Interviewer: The target is a RidA family protein from Streptomyces, possibly a single domain of it, and the binder is a nanobody.

Target sequence: MVVGLGRACPGGDFAAQVALAFDRLRSAPAGTGLGYQHVVRLGTFVMEHDLDKLNVLGKELHARFGDRPPAQTLSGAASLALPGMLFEVDAVAVRP

Starting nanobody: QVQLQESGGGLVQAGGSLRLSCAASRSLSKIKVLNWYRQPPGMQRELVATIYSNGKIKYADSVKGRFTISRDRARNTVYLQMNSLKPEDTGVYYCNAIDYDEDTGLLPYYWGQGTQVTVSS

Here is the predicted structure of the unmutated complex.
Amino acid sequence: MVVGLGRACPGGDFAAQVALAFDRLRSAPAGTGLGYQHVVRLGTFVMEHDLDKLNVLGKELHARFGDRPPAQTLSGAASLALPGMLFEVDAVAVRP
Amino acid sequence: QVQLQESGGGLVQAGGSLRLSCAASRSLSKIKVLNWYRQPPGMQRELVATIYSNGKIKYADSVKGRFTISRDRARNTVYLQMNSLKPEDTGVYYCNAIDYDEDTGLLPYYWGQGTQVTVSS
Repeated sequence: MVVGLGRACPGGDFAAQVALAFDRLRSAPAGTGLGYQHVVRLGTFVMEHDLDKLNVLGKELHARFGDRPPAQTLSGAASLALPGMLFEVDAVAVRP
Repeated sequence: QVQLQESGGGLVQAGGSLRLSCAASRSLSKIKVLNWYRQPPGMQRELVATIYSNGKIKYADSVKGRFTISRDRARNTVYLQMNSLKPEDTGVYYCNAIDYDEDTGLLPYYWGQGTQVTVSS
């Protein structure tokens, strides 16, 4: 079992921060020989969640995981780790 | 689990109108986000219009005032009324739906197969 964390950096819009967070998440599983297909669960944290952001998140998840992304706990937050940060993600991946 | 089927595309003269339909195989009442995208020839898909479960609607700047998105919950159908069509509106139009299943934590993402719209000058 491998746990990864993807954090955006302040700067860029929500879509850019989501993309960056997932790119950083990918680096941890890839270093272990695991990829997105090994992820069994996500935790997603969205600054002041709304349906616009759900639309963006759905598109980004589809691009990386296809039509069946892993189950997630999606949480709205009033603040995240850094000022200007709009999105964080964690993941659990399992070796075959 | 949800199947989407677009219809209503065709060939039309500039200035004309078309109404696209997107029929869903299940009730639209649980669907959080319904989108129309289009893919112009040789280009990537671009978002055209969105209707949210709370009733909010958004349009791309290029279609504001000319296109209207709506839904008919009784028919499980989303519509895109396209007026004052221009040659640059030519492309394949796709219906897209996003749901969030609170019980499973899944976020299903559905596409239709598309319908061709061609606007001749």

Where is the site?

Designer: It spans the target's helical stretch from Leu51 to His62, a strand from Gln72 to Ser75, and nearby loops. Numbering runs sequentially along each chain, with no antibody scheme. Every structure and outcome here is computed, and none is measured.

Interviewer: Each round mutates the parent, the best nanobody so far. First come T50H in CDR2 and I98A in CDR3. Thr50 grazes the target's Asn55, and Ile98 rests against it. True or false: the pair is predicted to favor binding.

Designer: False; it is predicted to disfavor binding, and no reliable pose emerges. Histidine may crowd Asn55, or alanine may leave a gap beside it.

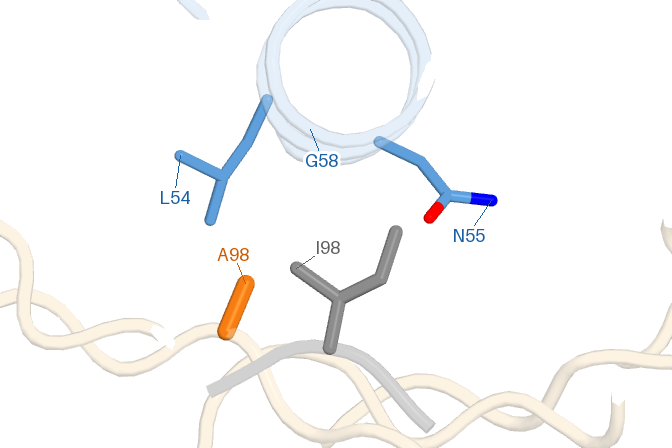
I98A near the target's Leu54, Asn55 and Gly58, with the old side chain gray, the new one orange and target residues blue. Here and below, any dashes link polar atoms that lie close in one sampled model; some don't hold up in repeat predictions, and the text doesn't count them.

Interviewer: Next, Y52R and L106D. In CDR2, Tyr52 lies against the target's Leu51 and Asp52 and hydrogen-bonds to the latter; in CDR3, Leu106 meets the target's Ala71. Should I expect binding to stay intact or change?

Designer: Expect a change for the worse, with the placement uncertain. Arginine could pair with Asp52, but both mutations trade hydrophobic surface for charge, which may be the cost.

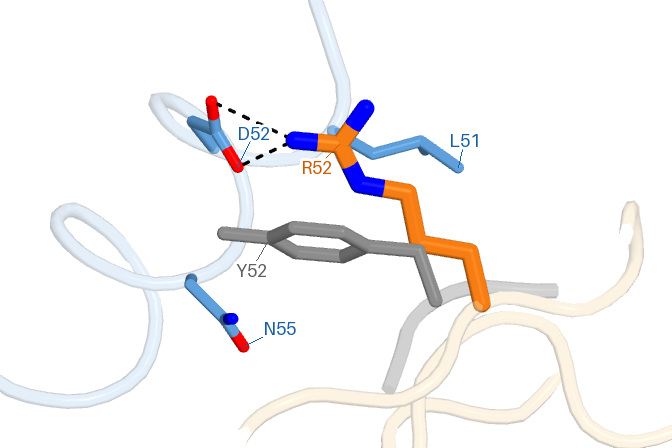
Y52R beside the target's Leu51, Asp52 and Asn55.

Interviewer: Take V33I and G105V. Val33 in CDR1 touches the target's Asn55, while Gly105 in CDR3 skims its Gln72. Is this predicted to be the better binder?

Designer: No, predicted comparable, so the parent stays. Ile33 also reaches the target's Leu54, Val105 still only skims Gln72, and the nanobody's Leu107 picks up the target's Leu74. The extra contact apparently adds little.

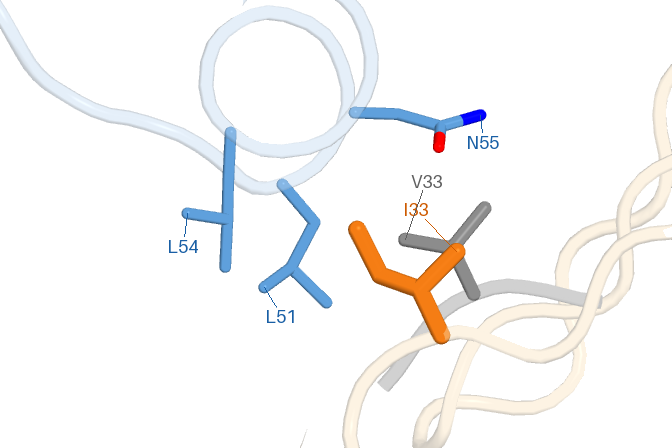
V33I with the target's Leu51, Leu54 and Asn55.

Interviewer: Now S53F and T104M. Ser53 in CDR2 brushes the target's Leu51, and Thr104 in CDR3 has no lasting contact. Claim: variant and parent bind about equally in the model.

Designer: False; the variant is predicted to bind worse and has no dependable pose. Larger side chains may not fit here, though the contacts don't say which matters.

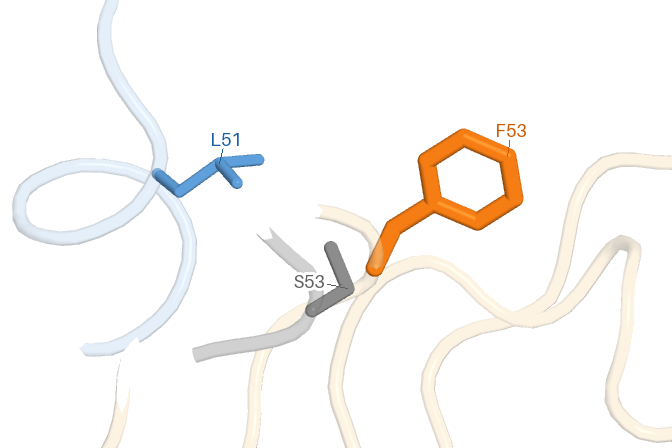
S53F near the target's Leu51.

Interviewer: Leu107 in CDR3 leans on the target's Leu54. Good or bad for predicted binding: L107G?

Designer: Bad, and the model cannot place it with confidence. Glycine removes the whole side chain and loosens the backbone, and either could unsettle the loop.

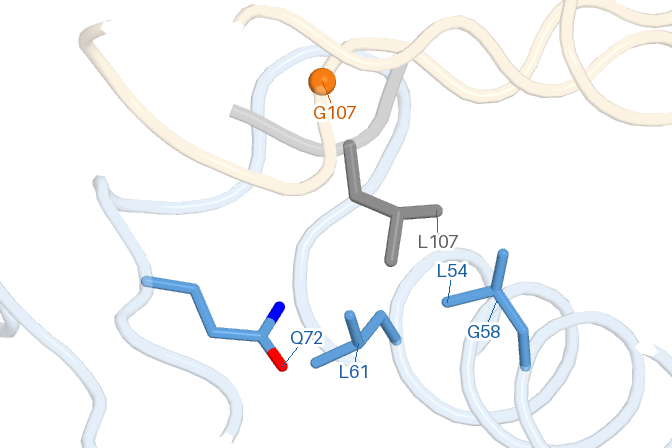
L107G facing the target's Leu54, Gly58, Leu61 and Gln72.

Interviewer: The nanobody's Asn35 in CDR1 hydrogen-bonds to the target's Asn55, and its Lys58 in CDR2 forms a salt bridge with the target's Asp52. If we make N35T and K58I, do we lose predicted affinity?

Designer: Yes, it falls, leaving no trustworthy pose. Threonine may be too short for that hydrogen bond, and isoleucine cannot form a salt bridge. Either loss might suffice.

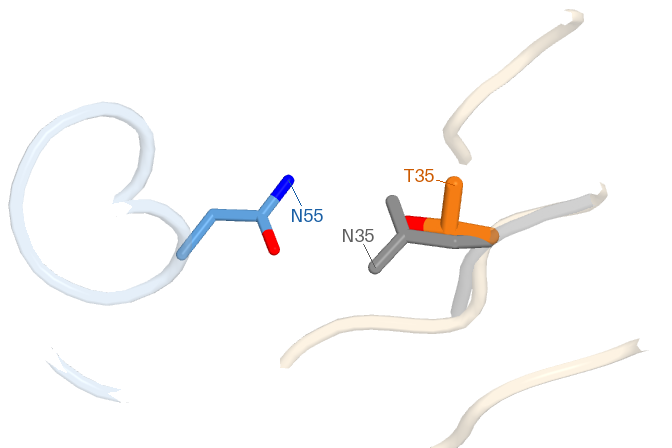
N35T by the target's Asn55, with the variant laid onto the earlier design's pose.

Interviewer: In CDR3, Tyr100 just reaches the target's Leu74, and Gly105 its Gln72. True or false: Y100F with G105Q is predicted to favor binding.

Designer: False; predicted binding is about unchanged, and the parent stays. Neither new residue holds a contact, but there was probably little to lose.

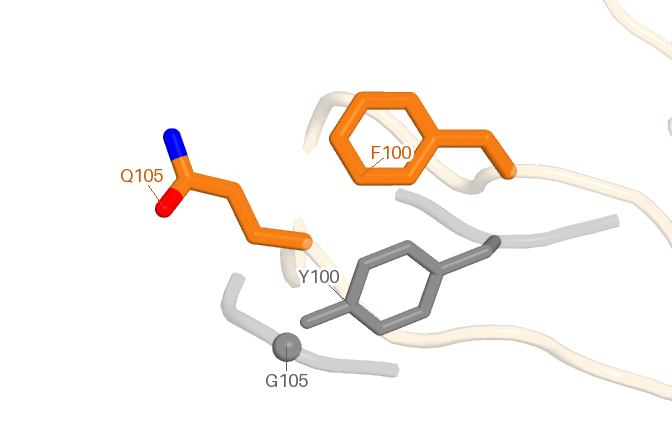
G105Q and Y100F, with the old binder laid onto the new pose and no target residue close enough to draw.

Interviewer: Back to Val33, against the target's Asn55. Should I expect V33S to leave binding intact?

Designer: No, expect it to worsen, with no convincing pose. Since isoleucine was tolerated, the position probably needs nonpolar bulk that serine lacks.

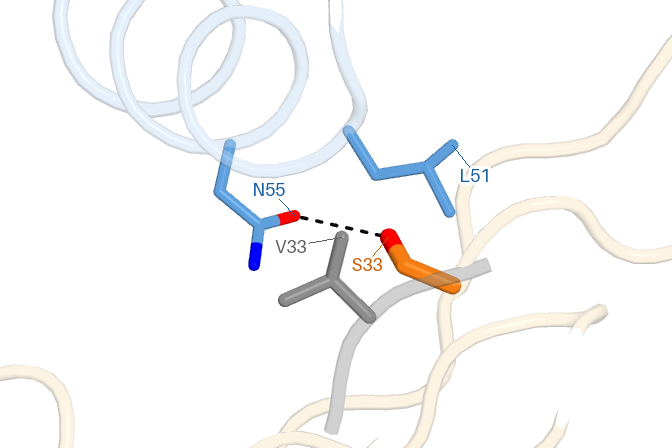
V33S near the target's Leu51 and Asn55.

Interviewer: Consider N54F and Y109R. The nanobody's Asn54 in CDR2 grazes the target's Leu51, and Tyr109 in CDR3 covers the target's Gly58, Lys59 and His62. Is the variant predicted to bind better?

Designer: No, predicted worse, and its position is unresolved. Arginine replaces a flat ring with a positive charge near Lys59, a plausible penalty, but Phe54 could also be responsible.

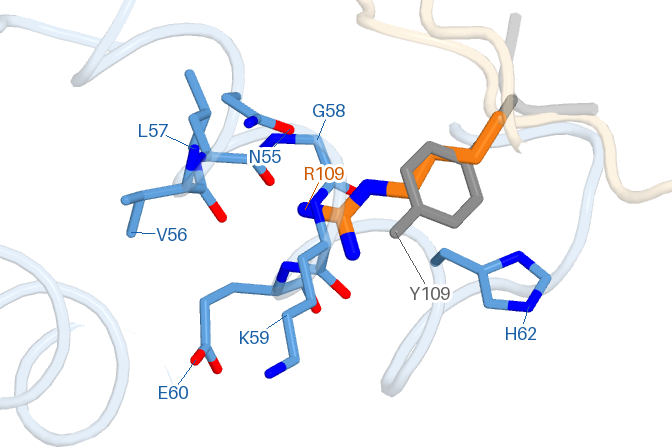
Y109R along the target's helix from Asn55 to His62, with the variant laid onto the earlier design's pose.

Interviewer: Now G105R and Y109F, where Gly105 skims the target's Gln72 and Tyr109 covers that same helix patch. Claim: variant and parent are predicted to bind about equally.

Designer: False; the variant is predicted to bind better and becomes the parent. Arg105 makes a backbone-to-backbone hydrogen bond with the target's Leu74 and also hydrogen-bonds to Ser75. The nanobody's Leu107 now touches the target's Gln72 and pairs backbones with it, while Phe109 sits on the target's Gly58 and Leu61. CDR3 seems to latch onto the strand while the less polar ring suits the helix, but neither mutation can take sole credit.

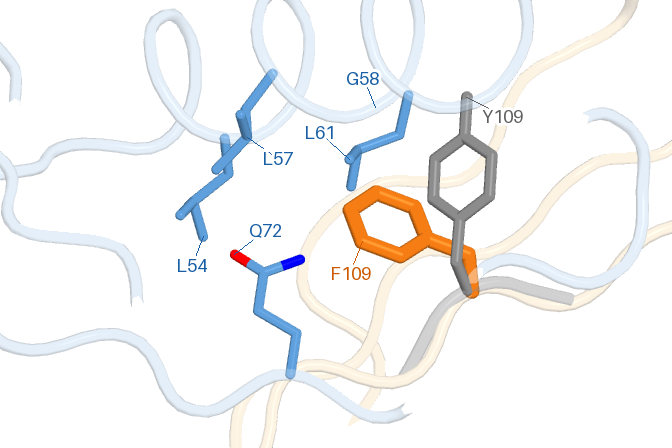
Y109F among the target's Leu54, Leu57, Gly58, Leu61 and Gln72, with the old binder laid onto the new pose.

Interviewer: Arg105 holds the target's Leu74 and Ser75, and Leu106 brushes its Gln72 and Thr73. Good or bad for predicted binding: R105P with L106I?

Designer: Bad, by a wide margin, with no credible pose. Proline and a beta-branched neighbor both restrict the backbone, and together they may distort the strand pairing.

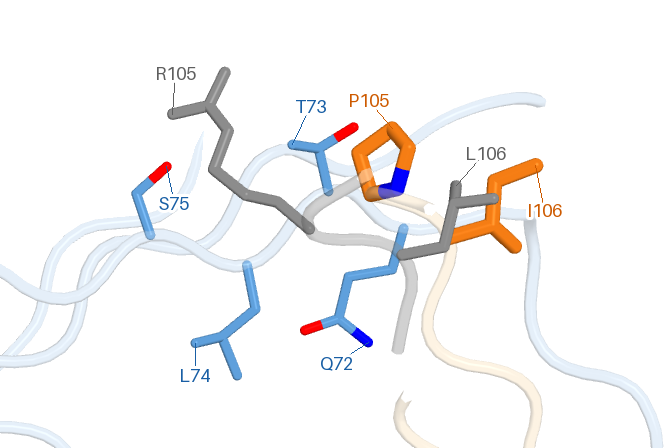
R105P and L106I beside the target's strand from Gln72 to Ser75.

Interviewer: If we make R105E alone, at that same contact with Leu74 and Ser75, do we lose predicted affinity?

Designer: Yes, it falls. Glu105 keeps no stable contact. The nanobody's Leu107 also stops resting on the target's Gln72, and its Asn54 leaves the target's Leu51. A negative charge seems poorly suited to this spot.

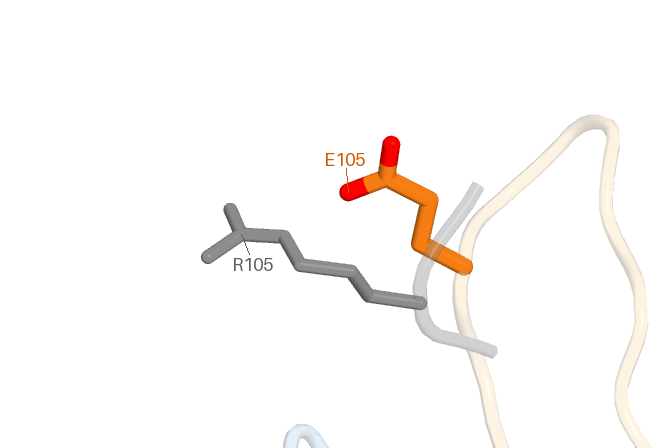
R105E, with the old binder laid onto the new pose and no target residue close enough to draw.

Interviewer: Next, V33I and L107A. Val33 touches the target's Asn55; Leu107 touches its Leu54, Gln72 and Leu74 and pairs backbones with Gln72. True or false: these are predicted to favor binding.

Designer: True, and this becomes the parent. Ile33 spans the target's Leu51, Leu54 and Asn55, though the nanobody's Asn54 loses Leu51. Ala107 keeps only the backbone bond. Perhaps alanine preserves a loop shape that glycine could not, while making room for isoleucine. V33I appeared earlier without a gain, so partner or context probably matters.

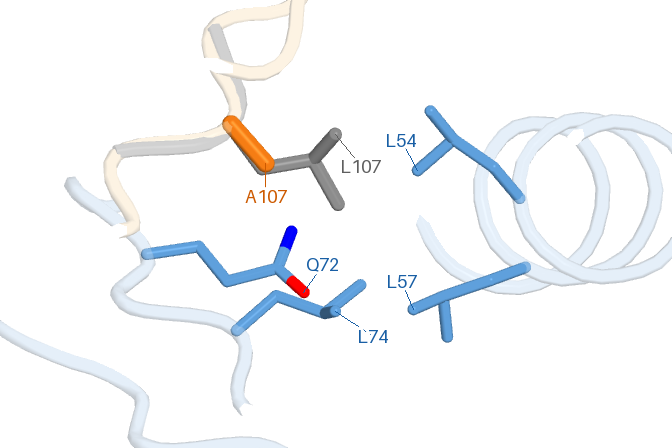
L107A near the target's Leu54, Leu57, Gln72 and Leu74.

Interviewer: Pro108 in CDR3 has no persistent target contact. Should I expect P108G to leave binding intact or change it?

Designer: Expect a change for the better, so it is carried forward. Gly108 makes no steady contact either, but neighboring Phe109 gains the target's Leu54 and Gln72. A freer backbone likely lets the ring settle between helix and strand.

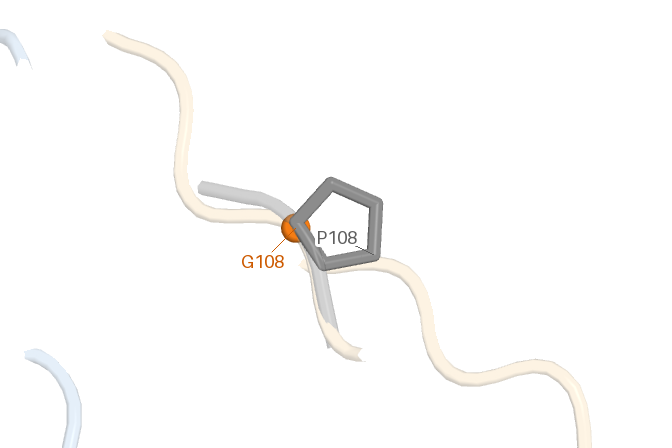
P108G, with no target residue close enough to draw.

Interviewer: Take I33L and I98R. Ile33 spans the target's Leu51, Leu54 and Asn55, and Ile98 now rests on Leu54. Is the variant predicted to bind better?

Designer: No, predicted far worse. Leu33 loses Leu54. Arg98 touches the target's Leu54 and Gly58 and hydrogen-bonds to Asn55 and the Gly58 backbone. Ala107 gains the target's Gln72 and Leu74, while Phe109 trades its Pro69 and Gln72 contacts for Leu57. Burying a charge and shifting the ring may outweigh the new bonds, although Leu33 could contribute.

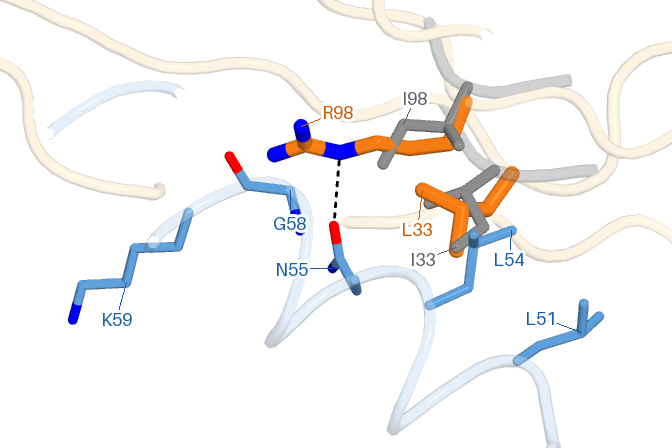
I98R and I33L against the target's Leu51, Leu54, Asn55, Gly58 and Lys59.

Interviewer: Now R105P alone. Arg105 lies along the target's Thr73 and Ser75, hydrogen-bonds to Ser75 and pairs backbones with Leu74. Claim: predicted binding is about equal.

Designer: True, so the parent stays. Pro105 touches Thr73 and Leu74 and loses Ser75, but keeps the backbone bond, presumably through its carbonyl. That bond may matter more than arginine's charge. The earlier drop with proline could reflect L106I or the different parent.

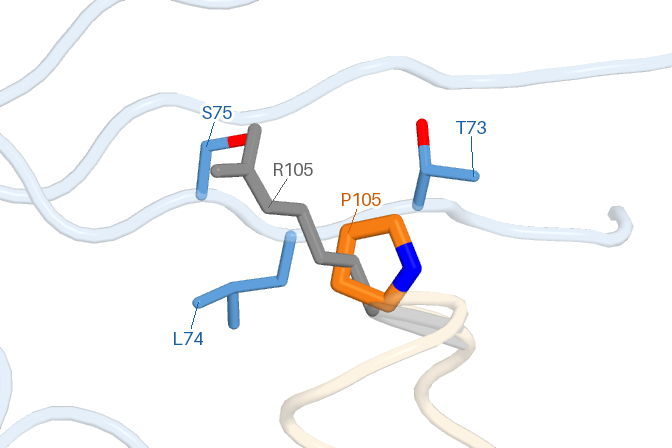
R105P with the target's Thr73, Leu74 and Ser75.

Interviewer: Ile33 covers the target's Leu51, Leu54 and Asn55, and Phe109 its Leu54, Gly58, Leu61, Pro69 and Gln72. Good or bad for predicted binding: I33S with F109L?

Designer: Bad. Ser33 only hydrogen-bonds to Asn55, and Leu109 loses Leu54 and Gln72. The nanobody's Lys32, Tyr52 and Ala107 gain contact with the target's Leu54, Asn55 and Gln72, respectively, which apparently cannot replace the lost hydrophobic cover.

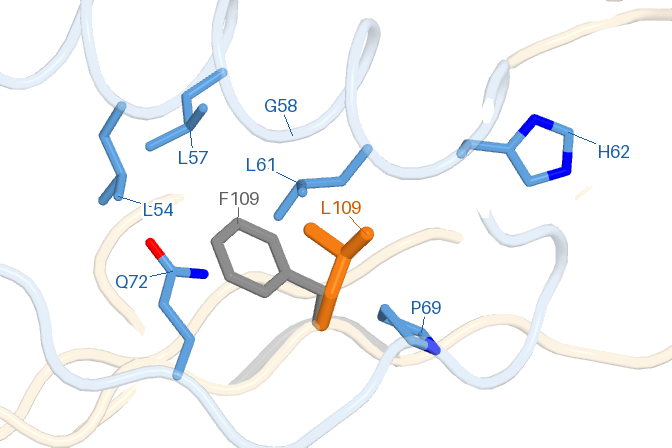
F109L amid the target's Leu54, Gly58, Leu61, Pro69 and Gln72.

Interviewer: Which design comes out best?

Designer: The one carrying V33I, G105R, L107A, P108G and Y109F. It has a confidently modelled interface and is predicted to bind far better than the start.

Final nanobody: QVQLQESGGGLVQAGGSLRLSCAASRSLSKIKILNWYRQPPGMQRELVATIYSNGKIKYADSVKGRFTISRDRARNTVYLQMNSLKPEDTGVYYCNAIDYDEDTRLAGFYWGQGTQVTVSS

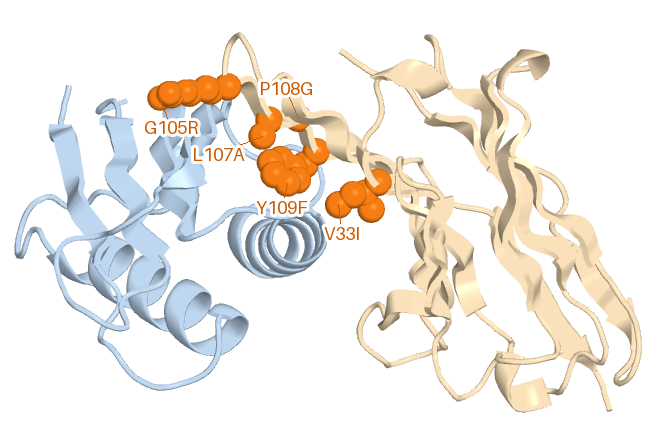
The final complex, with the target pale blue, the binder pale orange and side chains that differ from the start as orange spheres.

Interviewer: What does this target want from a binder?

Designer: The predictions favor hydrophobic cover on the helix, with the nanobody's Ile33, Ile98 and Phe109 converging on the target's Leu54. Polar partners surround it: the nanobody's Asn35 bonds to the target's Asn55, and its Tyr52, Lys56 and Lys58 engage the target's Asp52. Framework Arg45 and Trp111 meet the target's His62 and Asp67.

Along the strand, they favor backbone hydrogen bonds from positions 105 and 107 to the target's Leu74 and Gln72, with Tyr100 also holding Leu74. Arginine or proline serves at 105, alanine at 107, and flexible glycine at 108.

They disfavor serine at 33, glutamate at 105 and glycine at 107. Arginine at 52, 98 or 109, and shrinking Ile98 or Phe109, also look risky, though those appear only in paired mutations.